The target is a STAS domain-containing protein from Streptomyces.

Target sequence: MPDSVSRPTCIVEQYTSEGSWVVVVRGDLDMDTVPALREAMERAASALPVLILDVSEVSFADSTALNLLLRIHQTTTLRIAAAPAQMLRMLEVTGTDQVLNLYPSTEQACAATTR

Starting nanobody, numbered sequentially along the chain: QVQLQESGGGLVQAGGSLRLSCAASGTIISINATGWYRQAPGKERELVASIYRGGFTFYADSVKGRFTISRDNAKNTVYLQMNSLKPEDTAVYYCAVSRRPRGLYGPPEKYWGQGTQVTVSS

A model of the two together, with the target as the first chain:
Amino acid sequence: MPDSVSRPTCIVEQYTSEGSWVVVVRGDLDMDTVPALREAMERAASALPVLILDVSEVSFADSTALNLLLRIHQTTTLRIAAAPAQMLRMLEVTGTDQVLNLYPSTEQACAATTR
Amino acid sequence: QVQLQESGGGLVQAGGSLRLSCAASGTIISINATGWYRQAPGKERELVASIYRGGFTFYADSVKGRFTISRDNAKNTVYLQMNSLKPEDTAVYYCAVSRRPRGLYGPPEKYWGQGTQVTVSS
Repeated sequence: MPDSVSRPTCIVEQYTSEGSWVVVVRGDLDMDTVPALREAMERAASALPVLILDVSEVSFADSTALNLLLRIHQTTTLRIAAAPAQMLRMLEVTGTDQVLNLYPSTEQACAATTR
Repeated sequence: QVQLQESGGGLVQAGGSLRLSCAASGTIISINATGWYRQAPGKERELVASIYRGGFTFYADSVKGRFTISRDNAKNTVYLQMNSLKPEDTAVYYCAVSRRPRGLYGPPEKYWGQGTQVTVSS
């Protein structure tokens, strides 16, 4: 009987759309869930030039999550789609909204042209 | 119009320290994202450290634990304290300020300083 230890994950779904890799997340983005998310985002960034992170169902994100977003932002075109109000407030309070690429929906993030 | 002036670069022995300063005019950096970037000959410019509103900070893995970014709002100046310097830290260091003038979803604007040379000898 194989004994596997699964790490907590926030990832619900991944797919490609219009040349972009979309990662859909839900729930908490924190030190417990970020390791699996980081691996998925790094894999996506190596596969396609645009990575879309759909955060529409995120309930909590902390400084660990924010550090991951800033790291990935440096290595690929990262688009943050559909951020809920509480996440937008965190981005505004920290001022990271001044650098991260924010889109109101995944559809708009997929349709955007590279800038 | 934003003007950024870097200072504090120079030649230093491995294991030594330097403190870079980025003085801003034309904008208040406490409400913007301010970062230190570096570019070694033949390499791409890379983010080293950044500081955001409320004092949130980010560090590249290569400098974490050795470099500290800080801000003095009264002087409208951002600092990079560089300790335990290594030859691979040799680069031109640039200060940059990012801001978003057109609401939440518009493209951010980035403004660059002229750069200051840091040379770390073995």

Every structure and binding effect described here is predicted by computation, not measured.

## Mutant 1

What do Tyr105Arg and Pro107Gln do in the binder's CDR3 loop?

The modelled interface deteriorates, so the starting design stays. Tyr105 lies against target Leu102, Tyr103 and Pro104, whereas arginine only grazes Leu102. Gln107 picks up target Asn101, but that gain and others nearby apparently cannot replace the aromatic packing.

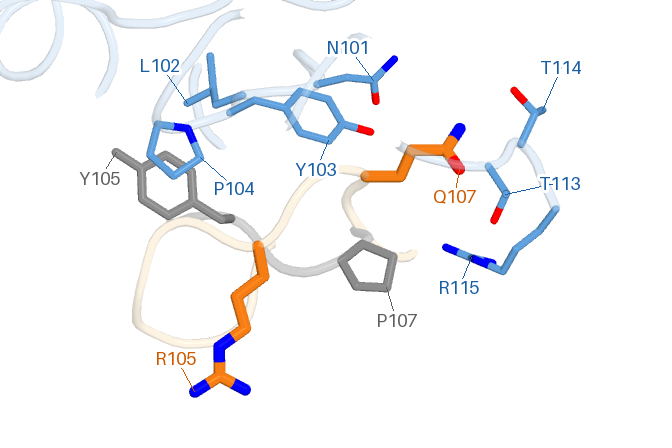
Tyr105Arg and Pro107Gln near target Asn101 to Pro104, with old side chains gray, new ones orange and target residues blue. In every panel, a dashed line is a polar contact in that particular model; a bond that most other predictions lack is treated as absent in the text.

## Mutant 2

How does Phe56Trp in CDR2 fare with Ser98Leu in CDR3?

The modelled interface deteriorates sharply. Tryptophan keeps most of the phenylalanine's contacts but loses target Leu70, and leucine lacks the hydroxyl that hydrogen-bonds to the backbone of target Gln98. Either loss could be responsible.

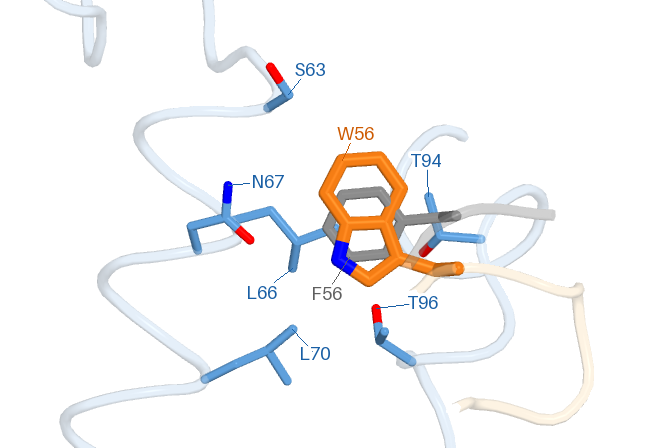
Phe56Trp among target Ser63, Leu66, Leu70, Thr94 and Thr96.

## Mutant 3

What if two CDR2 rings trade a hydroxyl, through Tyr52Phe and Phe58Tyr?

The modelled interface is essentially unchanged, and the pair is not kept. Phe52 retains target Leu70, Thr96 and Val99 and adds Gly95, while Tyr58 retains target Leu70 and Arg71 but leaves Asn67. The rings seem to matter more than the hydroxyls.

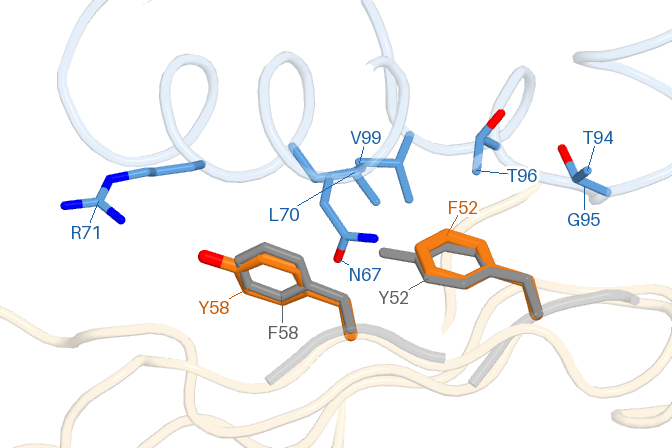
Tyr52Phe and Phe58Tyr with target Asn67, Leu70, Arg71, Thr96 and Val99.

## Mutant 4

What happens when Phe58Tyr is paired with Arg53Tyr, also in CDR2?

This pair makes the modelled interface deteriorate. Arg53 hydrogen-bonds to the target backbone at Glu92 and Thr94, while tyrosine merely rests on Gly95. Tyr58 makes the same contacts as in the previous mutant, which casts suspicion on position 53.

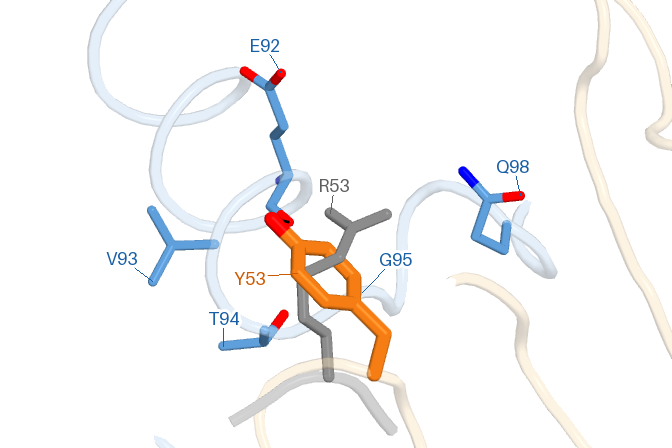
Arg53Tyr beside target Glu92, Thr94 and Gly95.

## Mutant 5

What comes of Tyr52Pro with Ser98Arg?

The modelled interface deteriorates severely. The binder cannot be placed reliably, so its new contacts are unknown. Plausibly, proline removes a useful ring from target Leu70 and Val99, while arginine is too bulky for the serine's place.

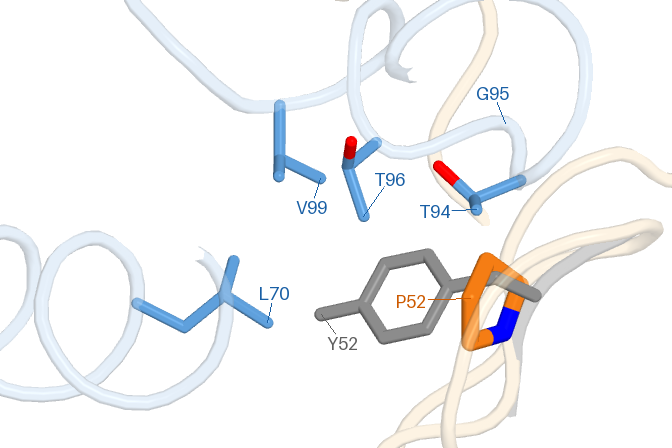
Tyr52Pro, laid onto the earlier design's pose, near target Leu70, Thr96 and Val99.

## Mutant 6

How does the design respond to Arg100Asn and Leu104Ile in CDR3?

The modelled interface improves, making this the best design so far. Asn100 keeps a hydrogen bond from its backbone to target Gln98 but gives up the arginine's bonds to target Asp97 and Leu100. Ile104 touches target Leu88 and Leu102 more lightly than leucine does. These thinner contacts do not explain the gain.

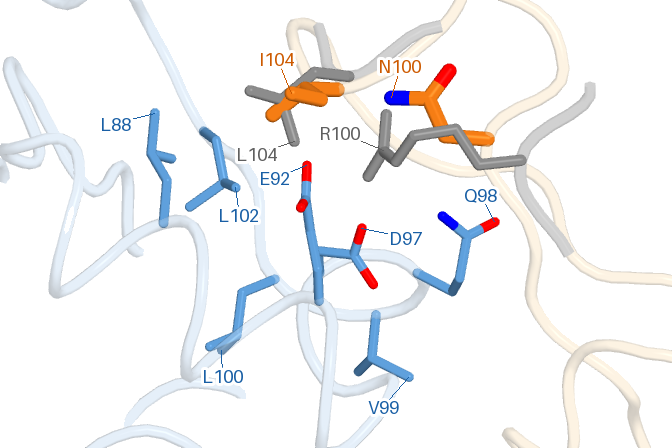
Arg100Asn and Leu104Ile with target Leu88, Asp97, Gln98, Leu100 and Leu102.

## Mutant 7

What follows from Ile31Tyr in CDR1 together with Tyr105Met?

A large deterioration of the modelled interface follows, with no trustworthy placement of the binder. Ile31 has no stable target contact to lose, while Tyr105 covers target Leu102 to Pro104. Removing that ring is a likely cause, though added bulk at binder position 31 may contribute.

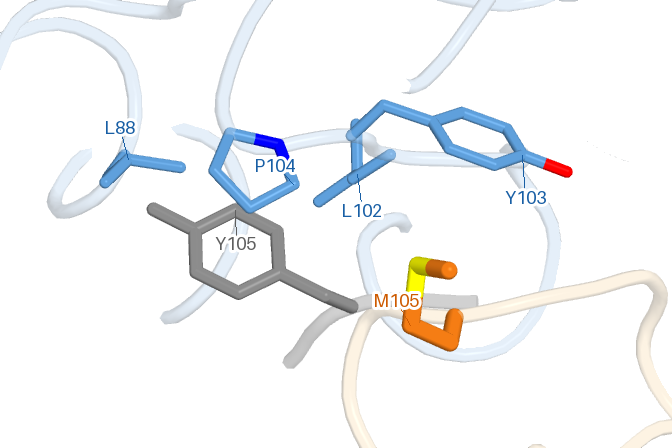
Tyr105Met near target Leu102, Tyr103 and Pro104.

## Mutant 8

What do two leucines, Phe58Leu and Ser98Leu, bring?

With them the modelled interface deteriorates steeply. Leu58 still meets target Asn67, Leu70 and Arg71, although it lacks a flat ring. Leu98 exchanges the hydrogen bond to target Gln98 for contact with Val99, and binder Phe56 loses target Thr96. Ser98Leu also features in mutant 2, hinting that leucine fits poorly here.

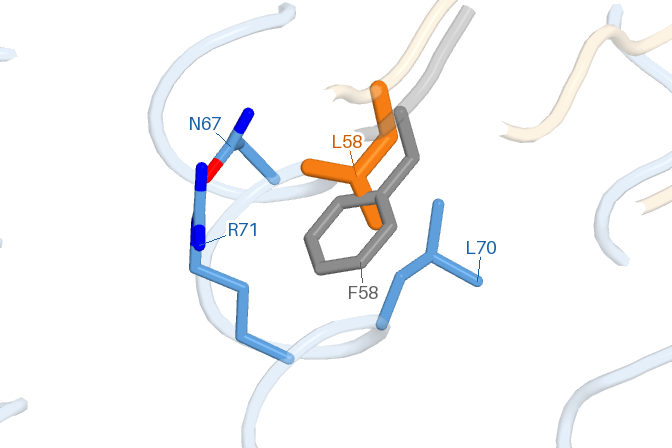
Phe58Leu against target Asn67, Leu70 and Arg71.

## Mutant 9

What is the effect of Thr57Ser in CDR2 and Arg99Thr in CDR3?

The modelled interface deteriorates greatly. The mutated residues lose only faint contacts, with target Asn67 and Gln98 respectively. However, binder Arg53 also parts from target Thr94, whose backbone now bonds to binder Gly54. The original residues may help hold their loops in shape.

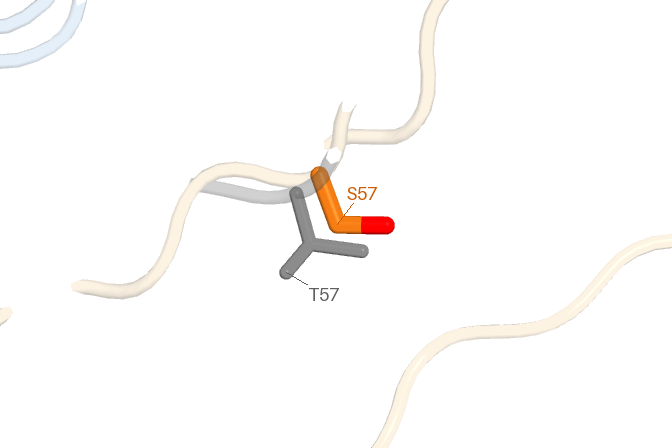
Thr57Ser, with no target residue close enough to be drawn.

## Mutant 10

Where do Arg53Pro and Ile104Asn take the design?

Its modelled interface deteriorates. Proline touches target Gly95 and Gln98 but, having no hydrogen-bond donor, cannot stand in for arginine, and the bonds to target Glu92 and Thr94 disappear. Polar Asn104 loses the light contacts with target Leu88, Asp97 and Leu102.

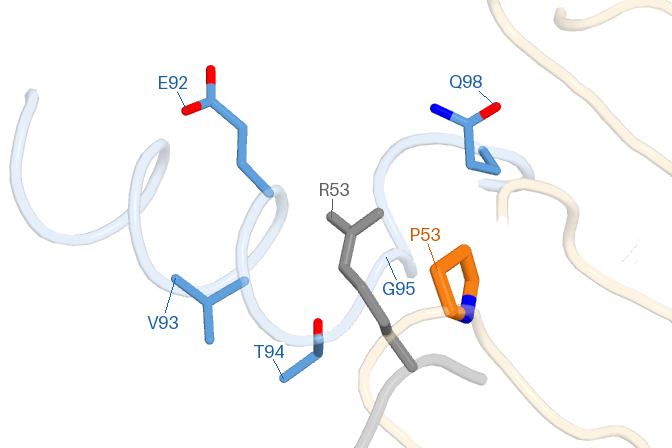
Arg53Pro near target Glu92, Thr94, Gly95 and Gln98.

## Mutant 11

What about the smaller side chains of Phe56Thr and Ser98Gly?

The modelled interface deteriorates heavily, and no dependable pose emerges. Threonine probably cannot span target Ser63, Leu66, Leu70 and Thr96 as phenylalanine does, and glycine has no hydroxyl for the backbone of target Gln98.

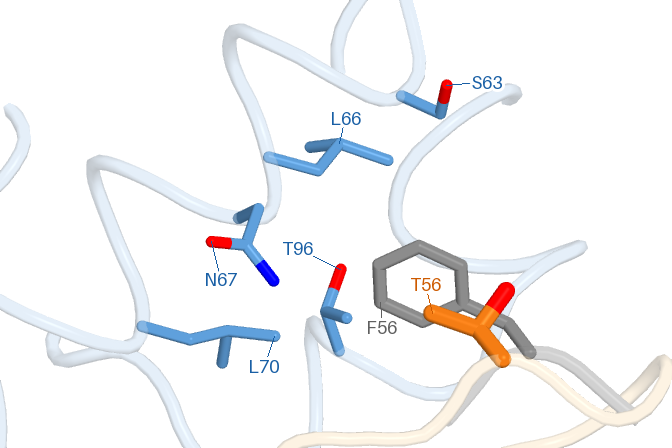
Phe56Thr with target Ser63, Leu66, Leu70 and Thr96.

## Mutant 12

How does Phe58Tyr do alongside Arg99Ser?

The result is a sharp deterioration of the modelled interface. Tyr58 keeps target Asn67, Leu70 and Arg71. Ser99 loses the arginine's light touch on target Gln98, and binder Ser98 loses its hydrogen bond to the same residue. As in mutant 9, Arg99 may be supporting the binder's loops.

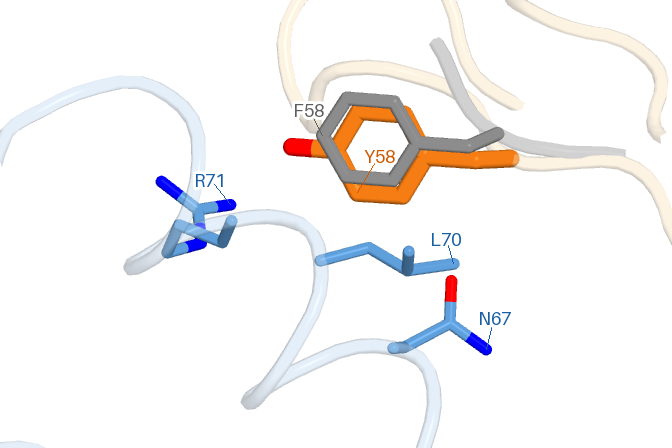
Phe58Tyr beside target Asn67, Leu70 and Arg71.

## Mutant 13

And how does Phe58Tyr do alongside Asn100Arg?

The modelled interface improves, and both mutations join Ile104 in the best design so far. The restored arginine hydrogen-bonds to the target backbone at Asp97, Val99 and Leu100, and also to Asn101. Its long side chain, rich in donors, suits exposed carbonyls. Tyr58 keeps the phenylalanine's partners, so the contacts point toward arginine, although neither mutation is tested alone.

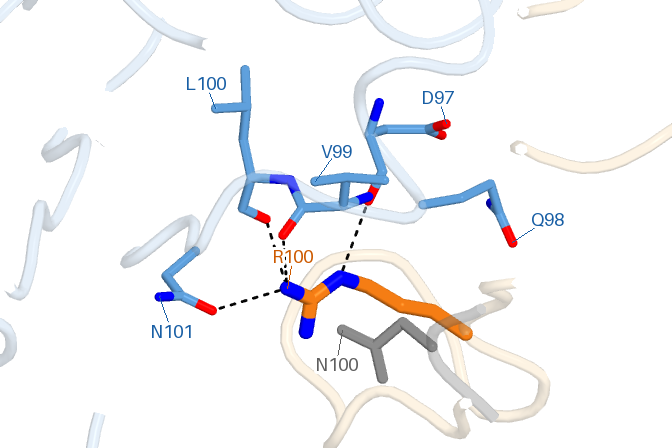
Asn100Arg along target Asp97 to Asn101.

## Mutant 14

What do Ser98Leu and Arg100Gly do together?

They cause the modelled interface to deteriorate severely. Leu98 rests on target Val99, but Gly100 loses the arginine's hydrogen bonds and only brushes target Gln98. Since asparagine is tolerated at binder position 100, glycine's flexibility or leucine's bulk may matter as much as those bonds.

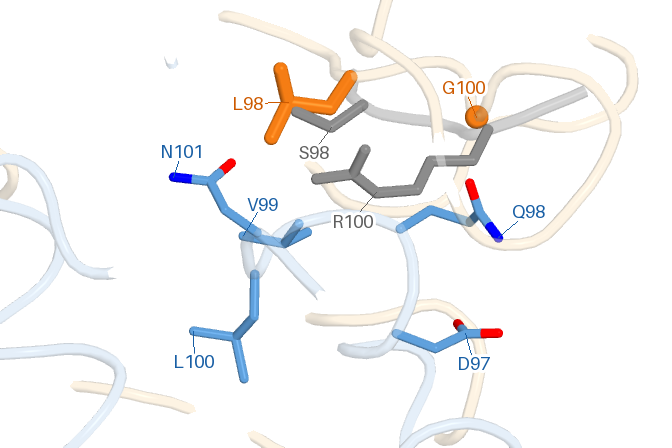
Arg100Gly and Ser98Leu with target Asp97 to Asn101.

## Mutant 15

What results from Asn32Ser in CDR1 with Ser98Thr?

The modelled interface improves, and this becomes the best design so far. Threonine keeps a hydroxyl and adds a methyl group, settling against target Val99, which serine only grazes. Ser32 itself just reaches target Gln98, but the backbones of binder Ile31 and Ala33 now hydrogen-bond to it. These gains appear to outweigh contacts lost elsewhere, and the credit belongs to the pair.

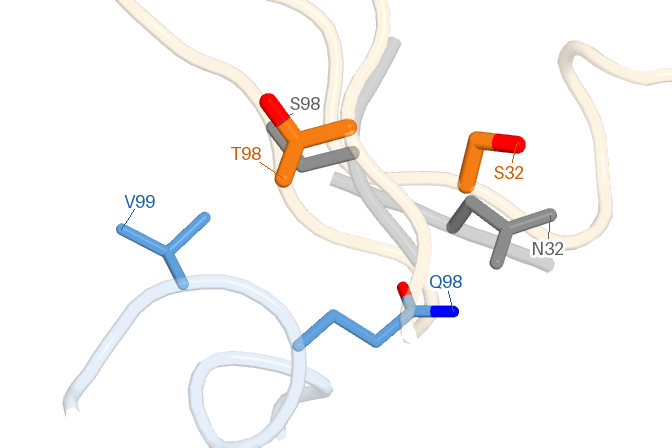
Ser98Thr and Asn32Ser beside target Gln98 and Val99.

## Mutant 16

What if the reversal Ser32Asn comes with Tyr105Gln?

Then the modelled interface deteriorates. Either residue at binder position 32 touches target Gln98 lightly, but Gln105 loses target Tyr103 and Pro104 and scarcely reaches Leu102. This again suggests that the patch prefers a broad aromatic ring.

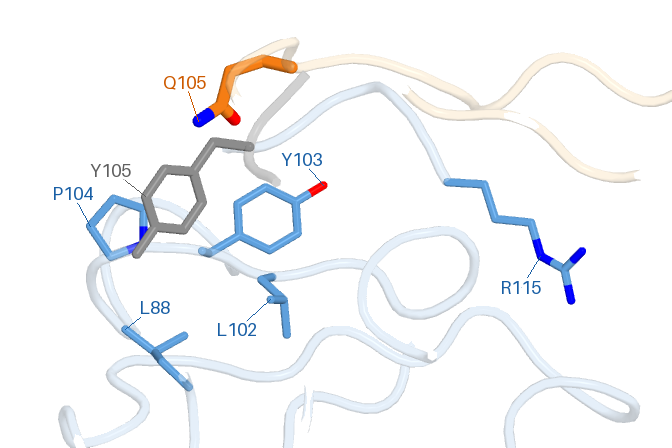
Tyr105Gln near target Leu102, Tyr103 and Pro104.

## Mutant 17

How do Ser32Tyr and Arg99Glu turn out?

The modelled interface deteriorates greatly. Tyr32 lies against target Gln98, but the backbone bonds from binder Ile31 and Ala33 vanish, perhaps because the ring displaces CDR1. Glu99 reverses a charge and has no lasting target contact. A new salt bridge between binder Asp61 and target Arg38 does not compensate.

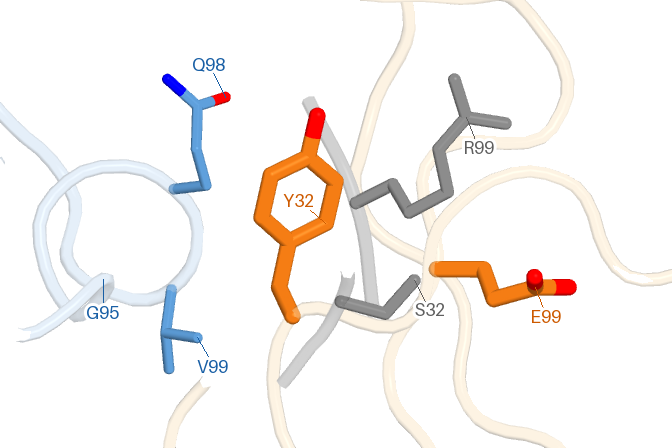
Ser32Tyr and Arg99Glu with target Gly95, Gln98 and Val99.

## Mutant 18

What happens with Tyr52Phe and the reversal Thr98Ser?

The modelled interface deteriorates. Phe52 keeps all the tyrosine's partners, while Ser98 loosens the contact with target Val99 and binder Arg100 loses a bond to the backbone of target Gln98. As Tyr52Phe belongs to the neutral pair in mutant 3, the missing threonine methyl is the likelier cause.

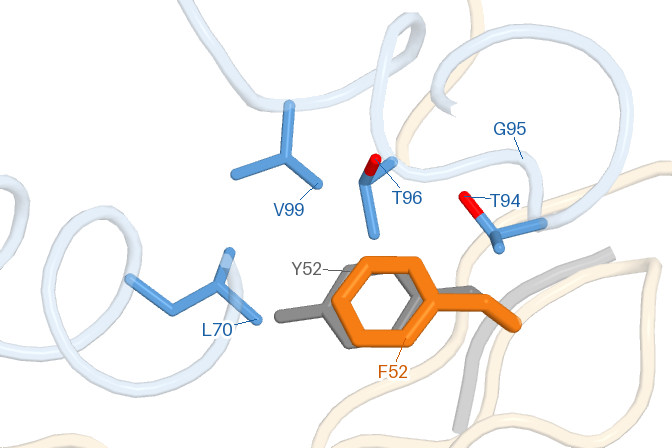
Tyr52Phe among target Leu70, Gly95, Thr96 and Val99.

## The best design

Mutant 15 is the best overall. It carries Asn32Ser, Phe58Tyr, Ser98Thr and Leu104Ile, and its modelled interface is greatly improved over the start and confidently predicted.

Final sequence: QVQLQESGGGLVQAGGSLRLSCAASGTIISISATGWYRQAPGKERELVASIYRGGFTYYADSVKGRFTISRDNAKNTVYLQMNSLKPEDTAVYYCAVTRRPRGIYGPPEKYWGQGTQVTVSS

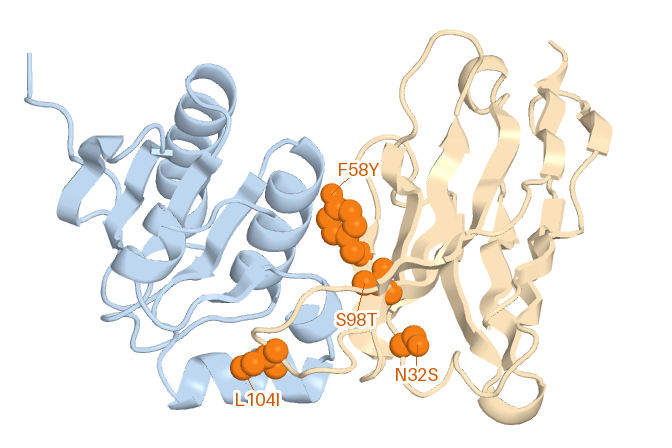
The whole final complex, with the target pale blue, the binder pale orange and side chains that differ from the start as orange spheres.

## What does this target want from a binder?

The predictions favor aromatic rings at binder positions 52, 56 and 58, gathered around Leu70 on a target helix, with phenylalanine at 56. They also favor tyrosine at binder position 105, over target Leu102 to Pro104.

Between these patches, the target's backbone offers hydrogen bonds, met by binder Arg53, Gly54 and Arg100, although asparagine is tolerated at 100. Small residues at binder positions 32 and 98, best as serine and threonine together, appear to let the CDR1 backbone reach target Gln98 while threonine meets target Val99. Isoleucine at binder position 104 and Arg99 are favored despite modest contacts.

Because the mutations come in pairs, the warnings are inferences. The predictions disfavor removing the rings, proline at binder positions 52 or 53, bulky residues at 32 or 98, glycine at 98 or 100, and replacing Arg53 or Arg99.